# Side-chain swaps in a nanobody against a cupin domain

The target is a cupin type-2 domain-containing protein.

Target sequence: MKIKRNGSDPSAKGPADYFTGTVRIDAPFQGTIPAQVSGATVTFEPGARTAWHTHPLGQTLIVLSGSGRAQREGGAVEEIRAGDIIWFEPGEKHWHGASATTAMTHIAIAEALDGKVVDWMEKVTDEQYRG

Starting nanobody, numbered sequentially along the chain: QVKLEESGGGSVQTGGSLRLTCAASGRTFNTYNMGWFRQAPGKEREFVSGISSSGDYTGYADSVKGRFTISRDNAKNTVDLQMNSLKPEDTAIYYCAARSWPSNSDDPRGYAYWGQGTQVTVSS

Here is the predicted structure of the unmutated complex.
């Protein structure tokens, strides 16, 4: 049993190529062999969000605090709130982030397939973000 | 934060070997996934090899598989790249990089900290 203590790892800034706005990444974890699972706690400032992306084996979000927005390609922008669990299907193009006025923190969990965990695509425009 | 410094570069003939070392200073080295990248003149920076924070997972670019071996020593805060059977195509500046975020090991955009690089030159 291994416990990841929040605050034991240095906070990291989300790479600018994958995010709009300011994003913090905390408490990263990786399963040991043979597990392929990994994740982190991700905090978005108001208006911040991911680029469009897919996960080969899907992605789980667990919202810890605040209010956010998420969208799958071809769907409406949906509000997500603390306590919500969001599942994105394998290969489903999507994005997620904070609401325009409130920060949002979620855990993200995904699995690698053949060494790949994510495929990052284009940034989400302000028009797309607003819905 | 982590500060990274590469060493062990130099000139070698085709078929030769070099061992690169990346020394990390700063806190929490054992929490970073590490990678080696290289950049030849006029080319984009490309992935060479990666190793997870525990050392359990390693990855290699197809062009170096079977010739290069990545390892880490968390007690010494080092990552090594053993390069065997070197070819002129391996000539480049080699960079050590660190990421704390779960991402594809071959994507340089996911790495937050980079060394200054060390030159490797492989002559015919």

All structures and binding outcomes described here are computed predictions, not measurements.

1. The first mutant combines Y57I in CDR2 with W101L in CDR3, and is predicted to weaken binding. Ile57 still touches target Ile33, but lacks the tyrosine's contact with Thr32 and its hydrogen bonds to the Ile33 and Ala35 backbone. Leu101 keeps the tryptophan's contacts with target Pro15, Tyr18 and Ile25, but not Phe19 or Trp120. Either smaller side chain could be responsible, and neither swap is kept.

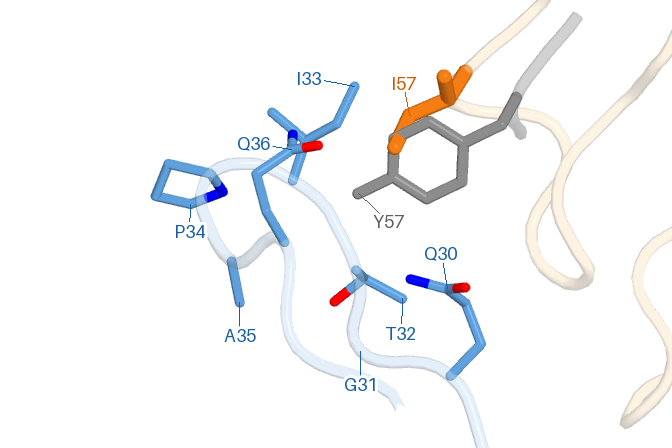
Y57I beside target Thr32, Ile33 and Ala35, with the old side chain gray, the new one orange and target residues blue. In every panel, a dashed line is a polar contact in that particular model; some don't hold up in repeat predictions, and the text doesn't count them.

2. R109Y, in CDR3, brings a large predicted loss. Arg109 lies against target Asp17 and Tyr18 and hydrogen-bonds to the latter, whereas the mutant cannot be placed reliably on the target. A flexible, positive side chain may suit the acidic Asp17 better than a neutral ring does.

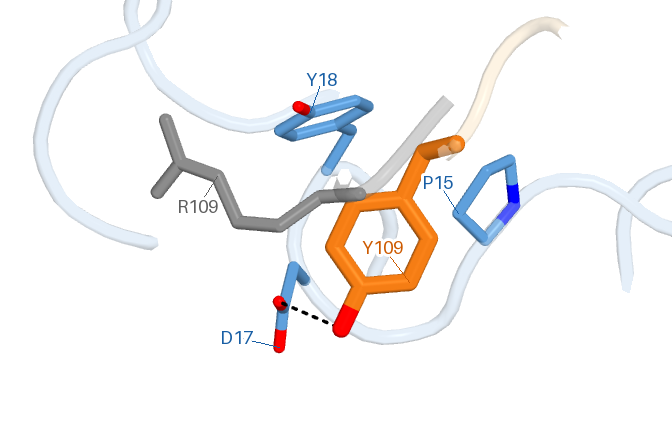
R109Y with target Pro15, Asp17 and Tyr18.

3. The neighboring swap G110K is expected to hurt greatly. Gly110 only grazes target Pro15 and Tyr18, and lysine leaves the binding arrangement uncertain. There may be too little room for a side chain here.

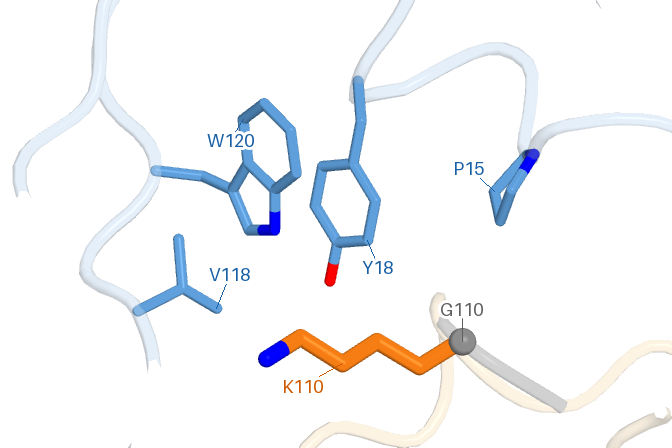
G110K laid onto the earlier design's pose, near target Pro15, Tyr18, Val118 and Trp120.

4. S100L, in CDR3, is predicted to improve binding. Serine scarcely reaches target Ala12 and Pro28, while leucine rests against Pro28, plausibly burying more nonpolar surface. In CDR2, Asp56 takes over from Tyr57 in hydrogen-bonding to the target's Ile33 backbone. This mutant becomes the best design so far.

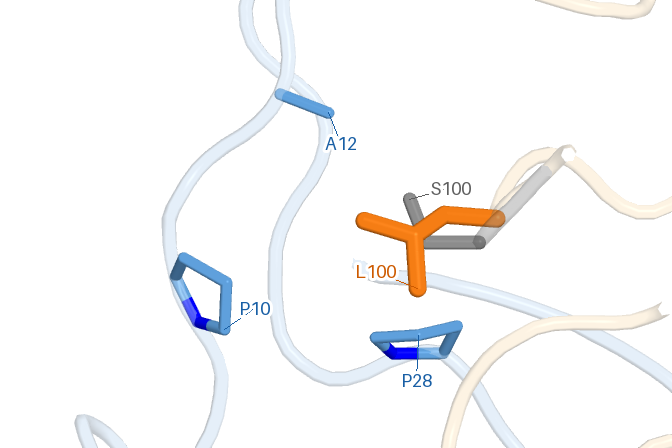
S100L among target Pro10, Ala12 and Pro28.

5. For the CDR3 pair N104D/G110S, the predicted effect is strongly negative. Before the swaps, Asn104 contacts target Lys116 and hydrogen-bonds to the Val117 and Val118 backbone, while the binder's Gly110 backbone bonds to target Tyr18. Afterward, no dependable complex emerges. Aspartate lacks the amide's hydrogen-bond donor and serine adds bulk, but their effects cannot be separated.

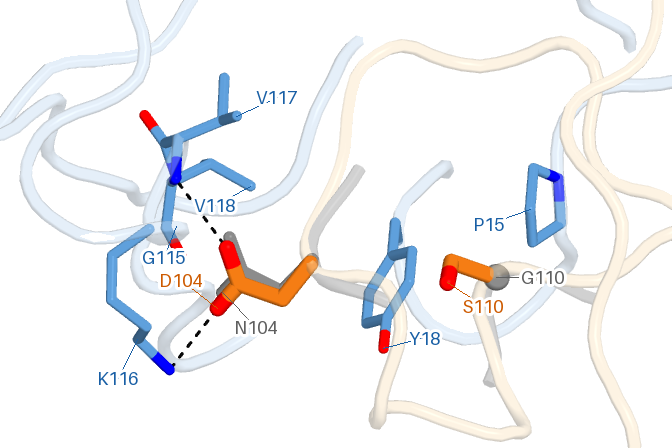
N104D/G110S with target Tyr18, Lys116, Val117 and Val118.

6. L100G is predicted to impair binding severely. The leucine's packing against target Pro28 gives way to faint contact with Ile25 and Pro28. In CDR1, Thr28 and Thr31 also let go of target Pro10 and Asp9. New contacts elsewhere, including a salt bridge from Arg109 to target Asp17, apparently cannot replace a nonpolar side chain at position 100.

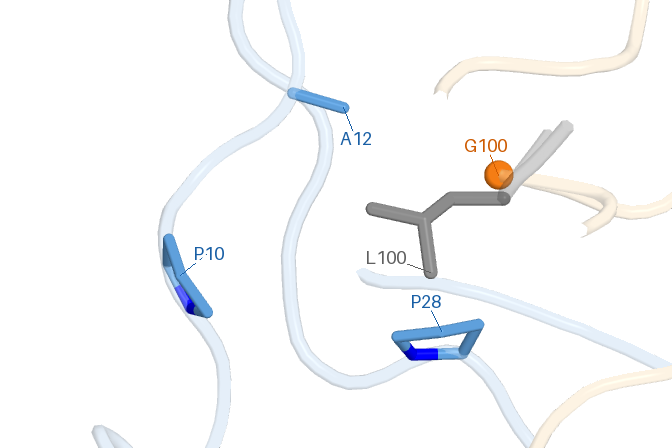
L100G near target Pro10, Ala12 and Pro28.

7. D107E lengthens an acidic CDR3 side chain by one carbon and gives a predicted loss. Both versions hydrogen-bond to target Tyr18, so that contact does not explain the result. The extra length may shift the fit, since binder Trp101 loses contact with target Tyr18, and binder Asp56 with target Thr32.

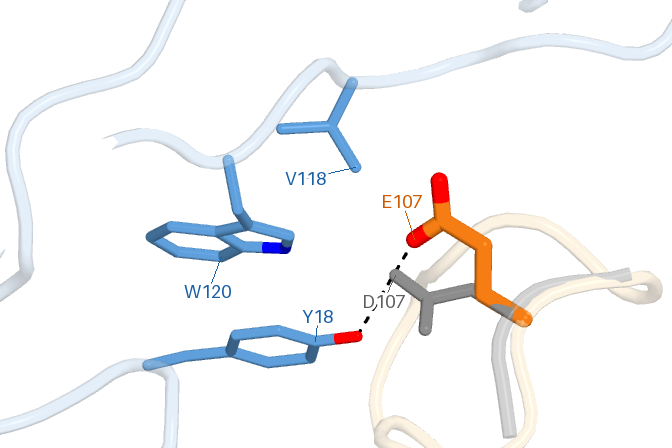
D107E beside target Tyr18, Val118 and Trp120.

8. S103Y, also in CDR3, is predicted to weaken binding sharply. Serine merely brushes target Val117 and Val118, whereas tyrosine lies against Pro15, Tyr18 and Trp120. In CDR2, however, Asp56 loses target Thr32 and its bond to the Ile33 backbone, and binder Tyr57 loses a hydrogen bond to target Gln36. Accommodating bulk in one loop may disturb contacts elsewhere.

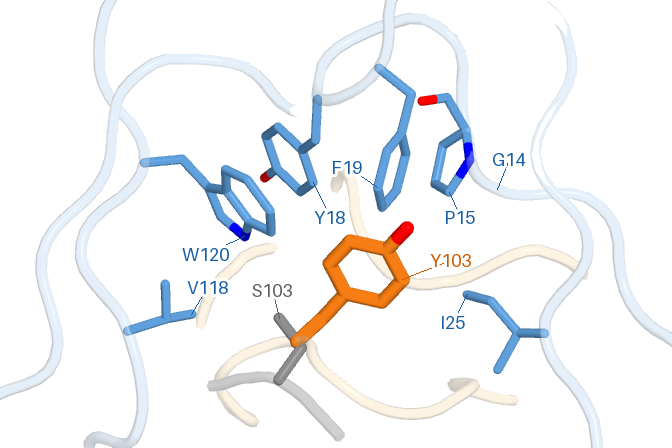
S103Y with target Pro15, Tyr18 and Trp120.

9. With N104F comes a large predicted loss, and the mutant's position on the target is uncertain. A phenyl ring cannot reproduce the asparagine's hydrogen bonds to the backbone of target Val117 and Val118, which suggests that this site favors a small polar amide.

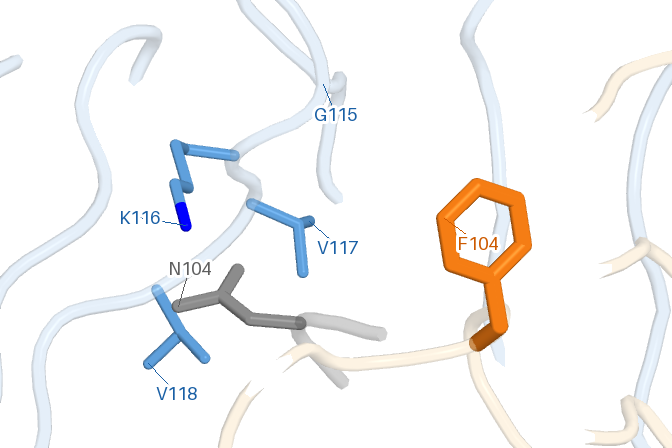
N104F superimposed on the earlier design's pose, beside target Lys116, Val117 and Val118.

10. D56N removes a negative charge from CDR2 and is expected to hurt considerably. Asn56 still touches target Ile33, but loses the hydrogen bond to its backbone and the contact with Thr32. Binder Tyr57 rearranges, leaving target Thr32 and Gln36 and bonding to the Gly31 and Ile33 backbone. Aspartate's carboxylate is probably the better acceptor for a backbone NH.

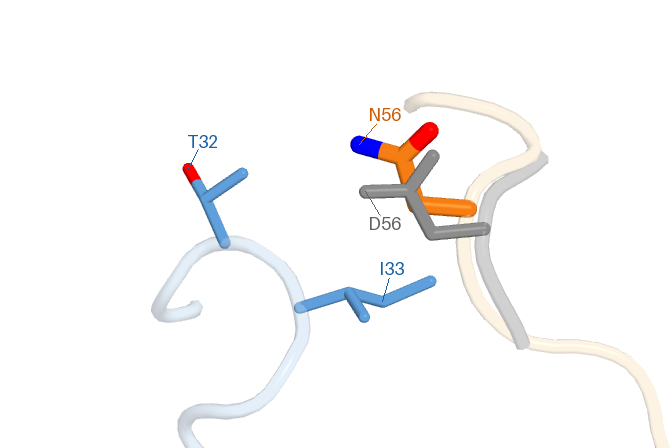
D56N next to target Thr32 and Ile33.

11. D56Y puts an aromatic ring at the same position, with a strongly negative predicted effect. Tyrosine likewise retains only the packing against target Ile33. Its larger surface seems no substitute for the aspartate's hydrogen bond.

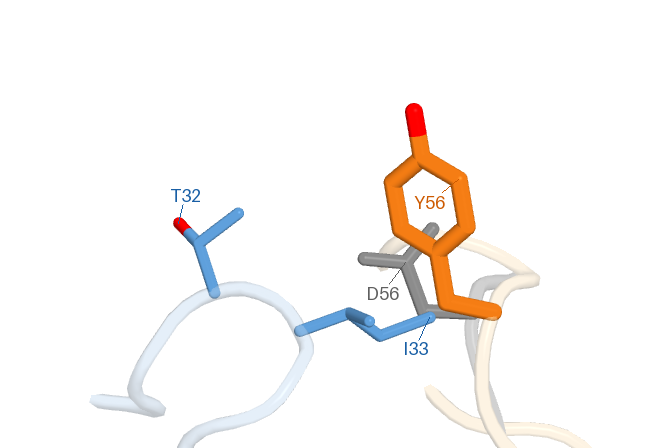
D56Y next to target Thr32 and Ile33.

12. N33T/D56Q, spanning CDR1 and CDR2, is predicted to impair binding. Binder Asn33 has only marginal contact with target Gln30, and threonine finds no lasting partner. Gln56 touches target Ile33 but gives up the backbone bond and Thr32, while binder Tyr57 trades its bond to target Gln36 for one to the Ile33 backbone. This fits a preference for Asp56, although N33T may contribute.

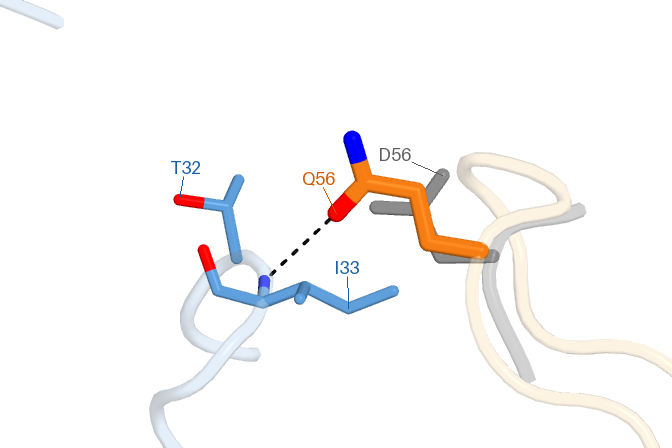
D56Q with target Thr32 and Ile33.

13. P102G, in CDR3, yields a predicted gain. Proline sits against target Ser38, Gly39 and Ala40, whereas glycine makes a backbone hydrogen bond to Trp120. Binder Trp101 leaves target Tyr18, Phe19 and Trp120 for the surface the proline vacates, bonding to Ser38 and contacting Gly39. Binder Leu100 also reaches target Ile25. Glycine's flexibility probably lets the loop settle differently, and the swap joins S100L in the best design so far.

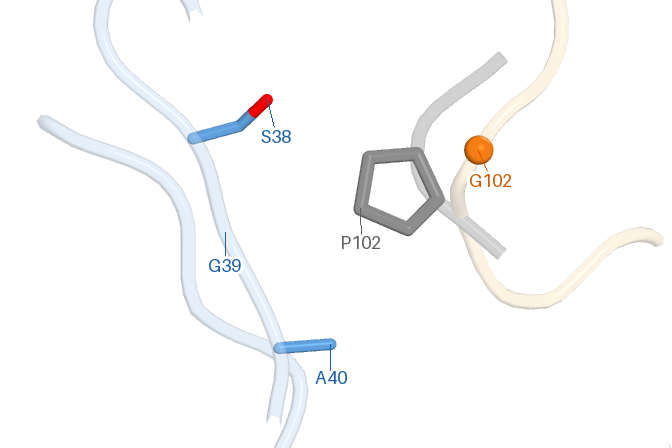
P102G alongside target Ser38, Gly39 and Ala40.

14. S103L is predicted to weaken binding greatly. Ser103 now rests against target Tyr18, and leucine instead contacts Pro15 and Trp120. The binder's Gly102 and Gly110 lose their backbone bonds to target Trp120 and Tyr18, and Leu100 loses target Ile25. As with tyrosine, a larger residue here seems to gain packing at the expense of hydrogen bonds elsewhere.

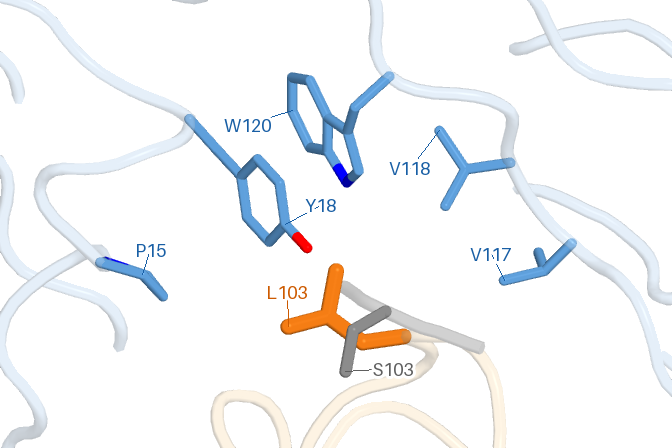
S103L among target Pro15, Tyr18, Val118 and Trp120.

15. W101G/N104D produces a large predicted loss. Removing the tryptophan eliminates its hydrogen bond to target Ser38 and its packing against Gly39, Ala40 and Ala108. Asp104 gains a salt bridge to target Lys116 and keeps the backbone bond to Val117, but loses Val118. The new charge pair appears insufficient to compensate, though neither swap is isolated.

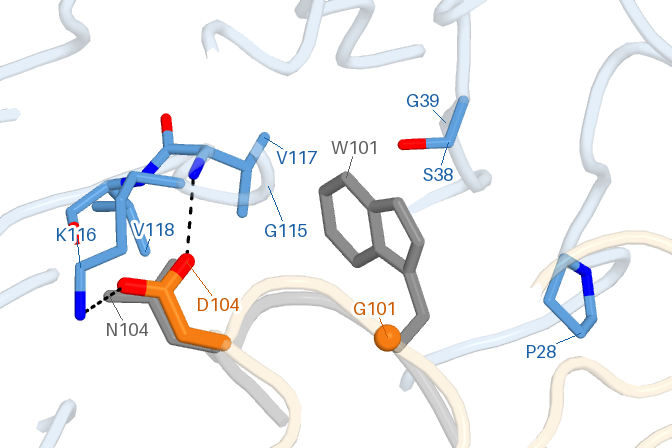
W101G/N104D with target Ser38, Gly39, Lys116, Val117 and Val118.

16. N33G/S54N, in CDR1 and CDR2, is predicted to strengthen binding. Binder position 33 has no persistent target contact before or after. Ser54 has none either, but the longer Asn54 hydrogen-bonds to the backbone of target Gly31. That bond is a plausible cause, although an indirect effect of N33G cannot be excluded. Both swaps are kept.

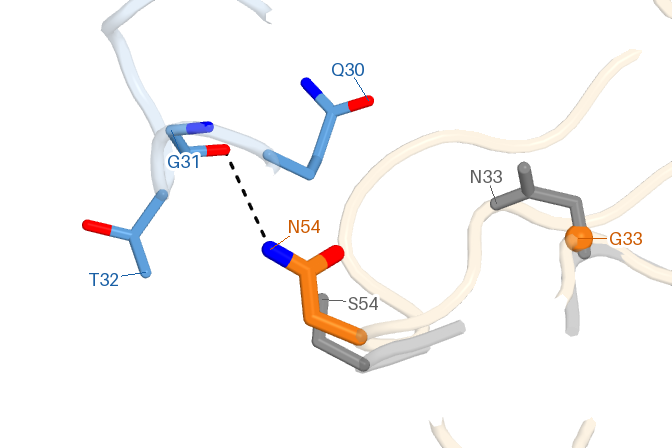
N33G/S54N near target Gln30, Gly31 and Thr32.

The best design overall carries N33G/S54N/S100L/P102G. It shows a large predicted gain over the starting nanobody, and its interface is modelled with confidence.

Final sequence: QVKLEESGGGSVQTGGSLRLTCAASGRTFNTYGMGWFRQAPGKEREFVSGISSNGDYTGYADSVKGRFTISRDNAKNTVDLQMNSLKPEDTAIYYCAARLWGSNSDDPRGYAYWGQGTQVTVSS

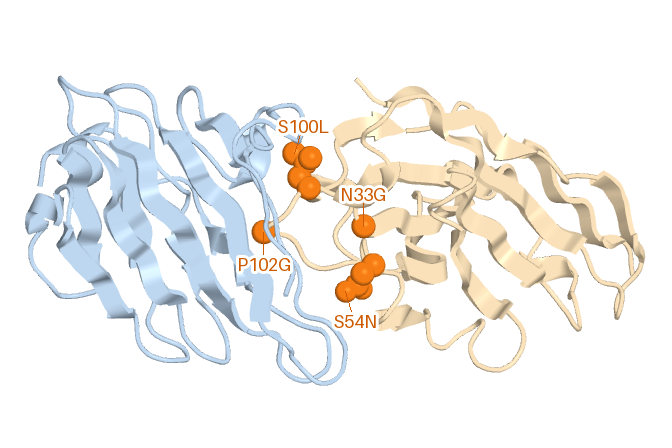
The whole final complex, with the target pale blue, the binder pale orange and the side chains that differ from the start as orange spheres.

For this target, the predictions favor a CDR3 that pairs large nonpolar side chains with small neighbors. Leu100 covers target Ala12, Pro15 and Ile25, while Trp101 covers target Ser38 through Ala40 and Ala108. Next come a flexible Gly102, whose backbone bonds to target Trp120, and a small Ser103. The loop then needs polar groups: the Asn104 amide for the backbone of target Val117 and Val118, and a short acidic Asp107, a basic Arg109 and Gly110 around target Tyr18. Binder Asp106 forms a salt bridge with target Lys116, though no swap tests it.

In CDR2, the predictions favor hydrogen bonding to the target loop from Gly31 to Gln36, supplied by the binder's Asp56 and, on less direct evidence, Asn54 and Tyr57. They argue against replacing Asp56, Asn104 or Arg109, lengthening Asp107, adding bulk at binder positions 103 or 110, and shrinking Leu100 or, probably, Trp101.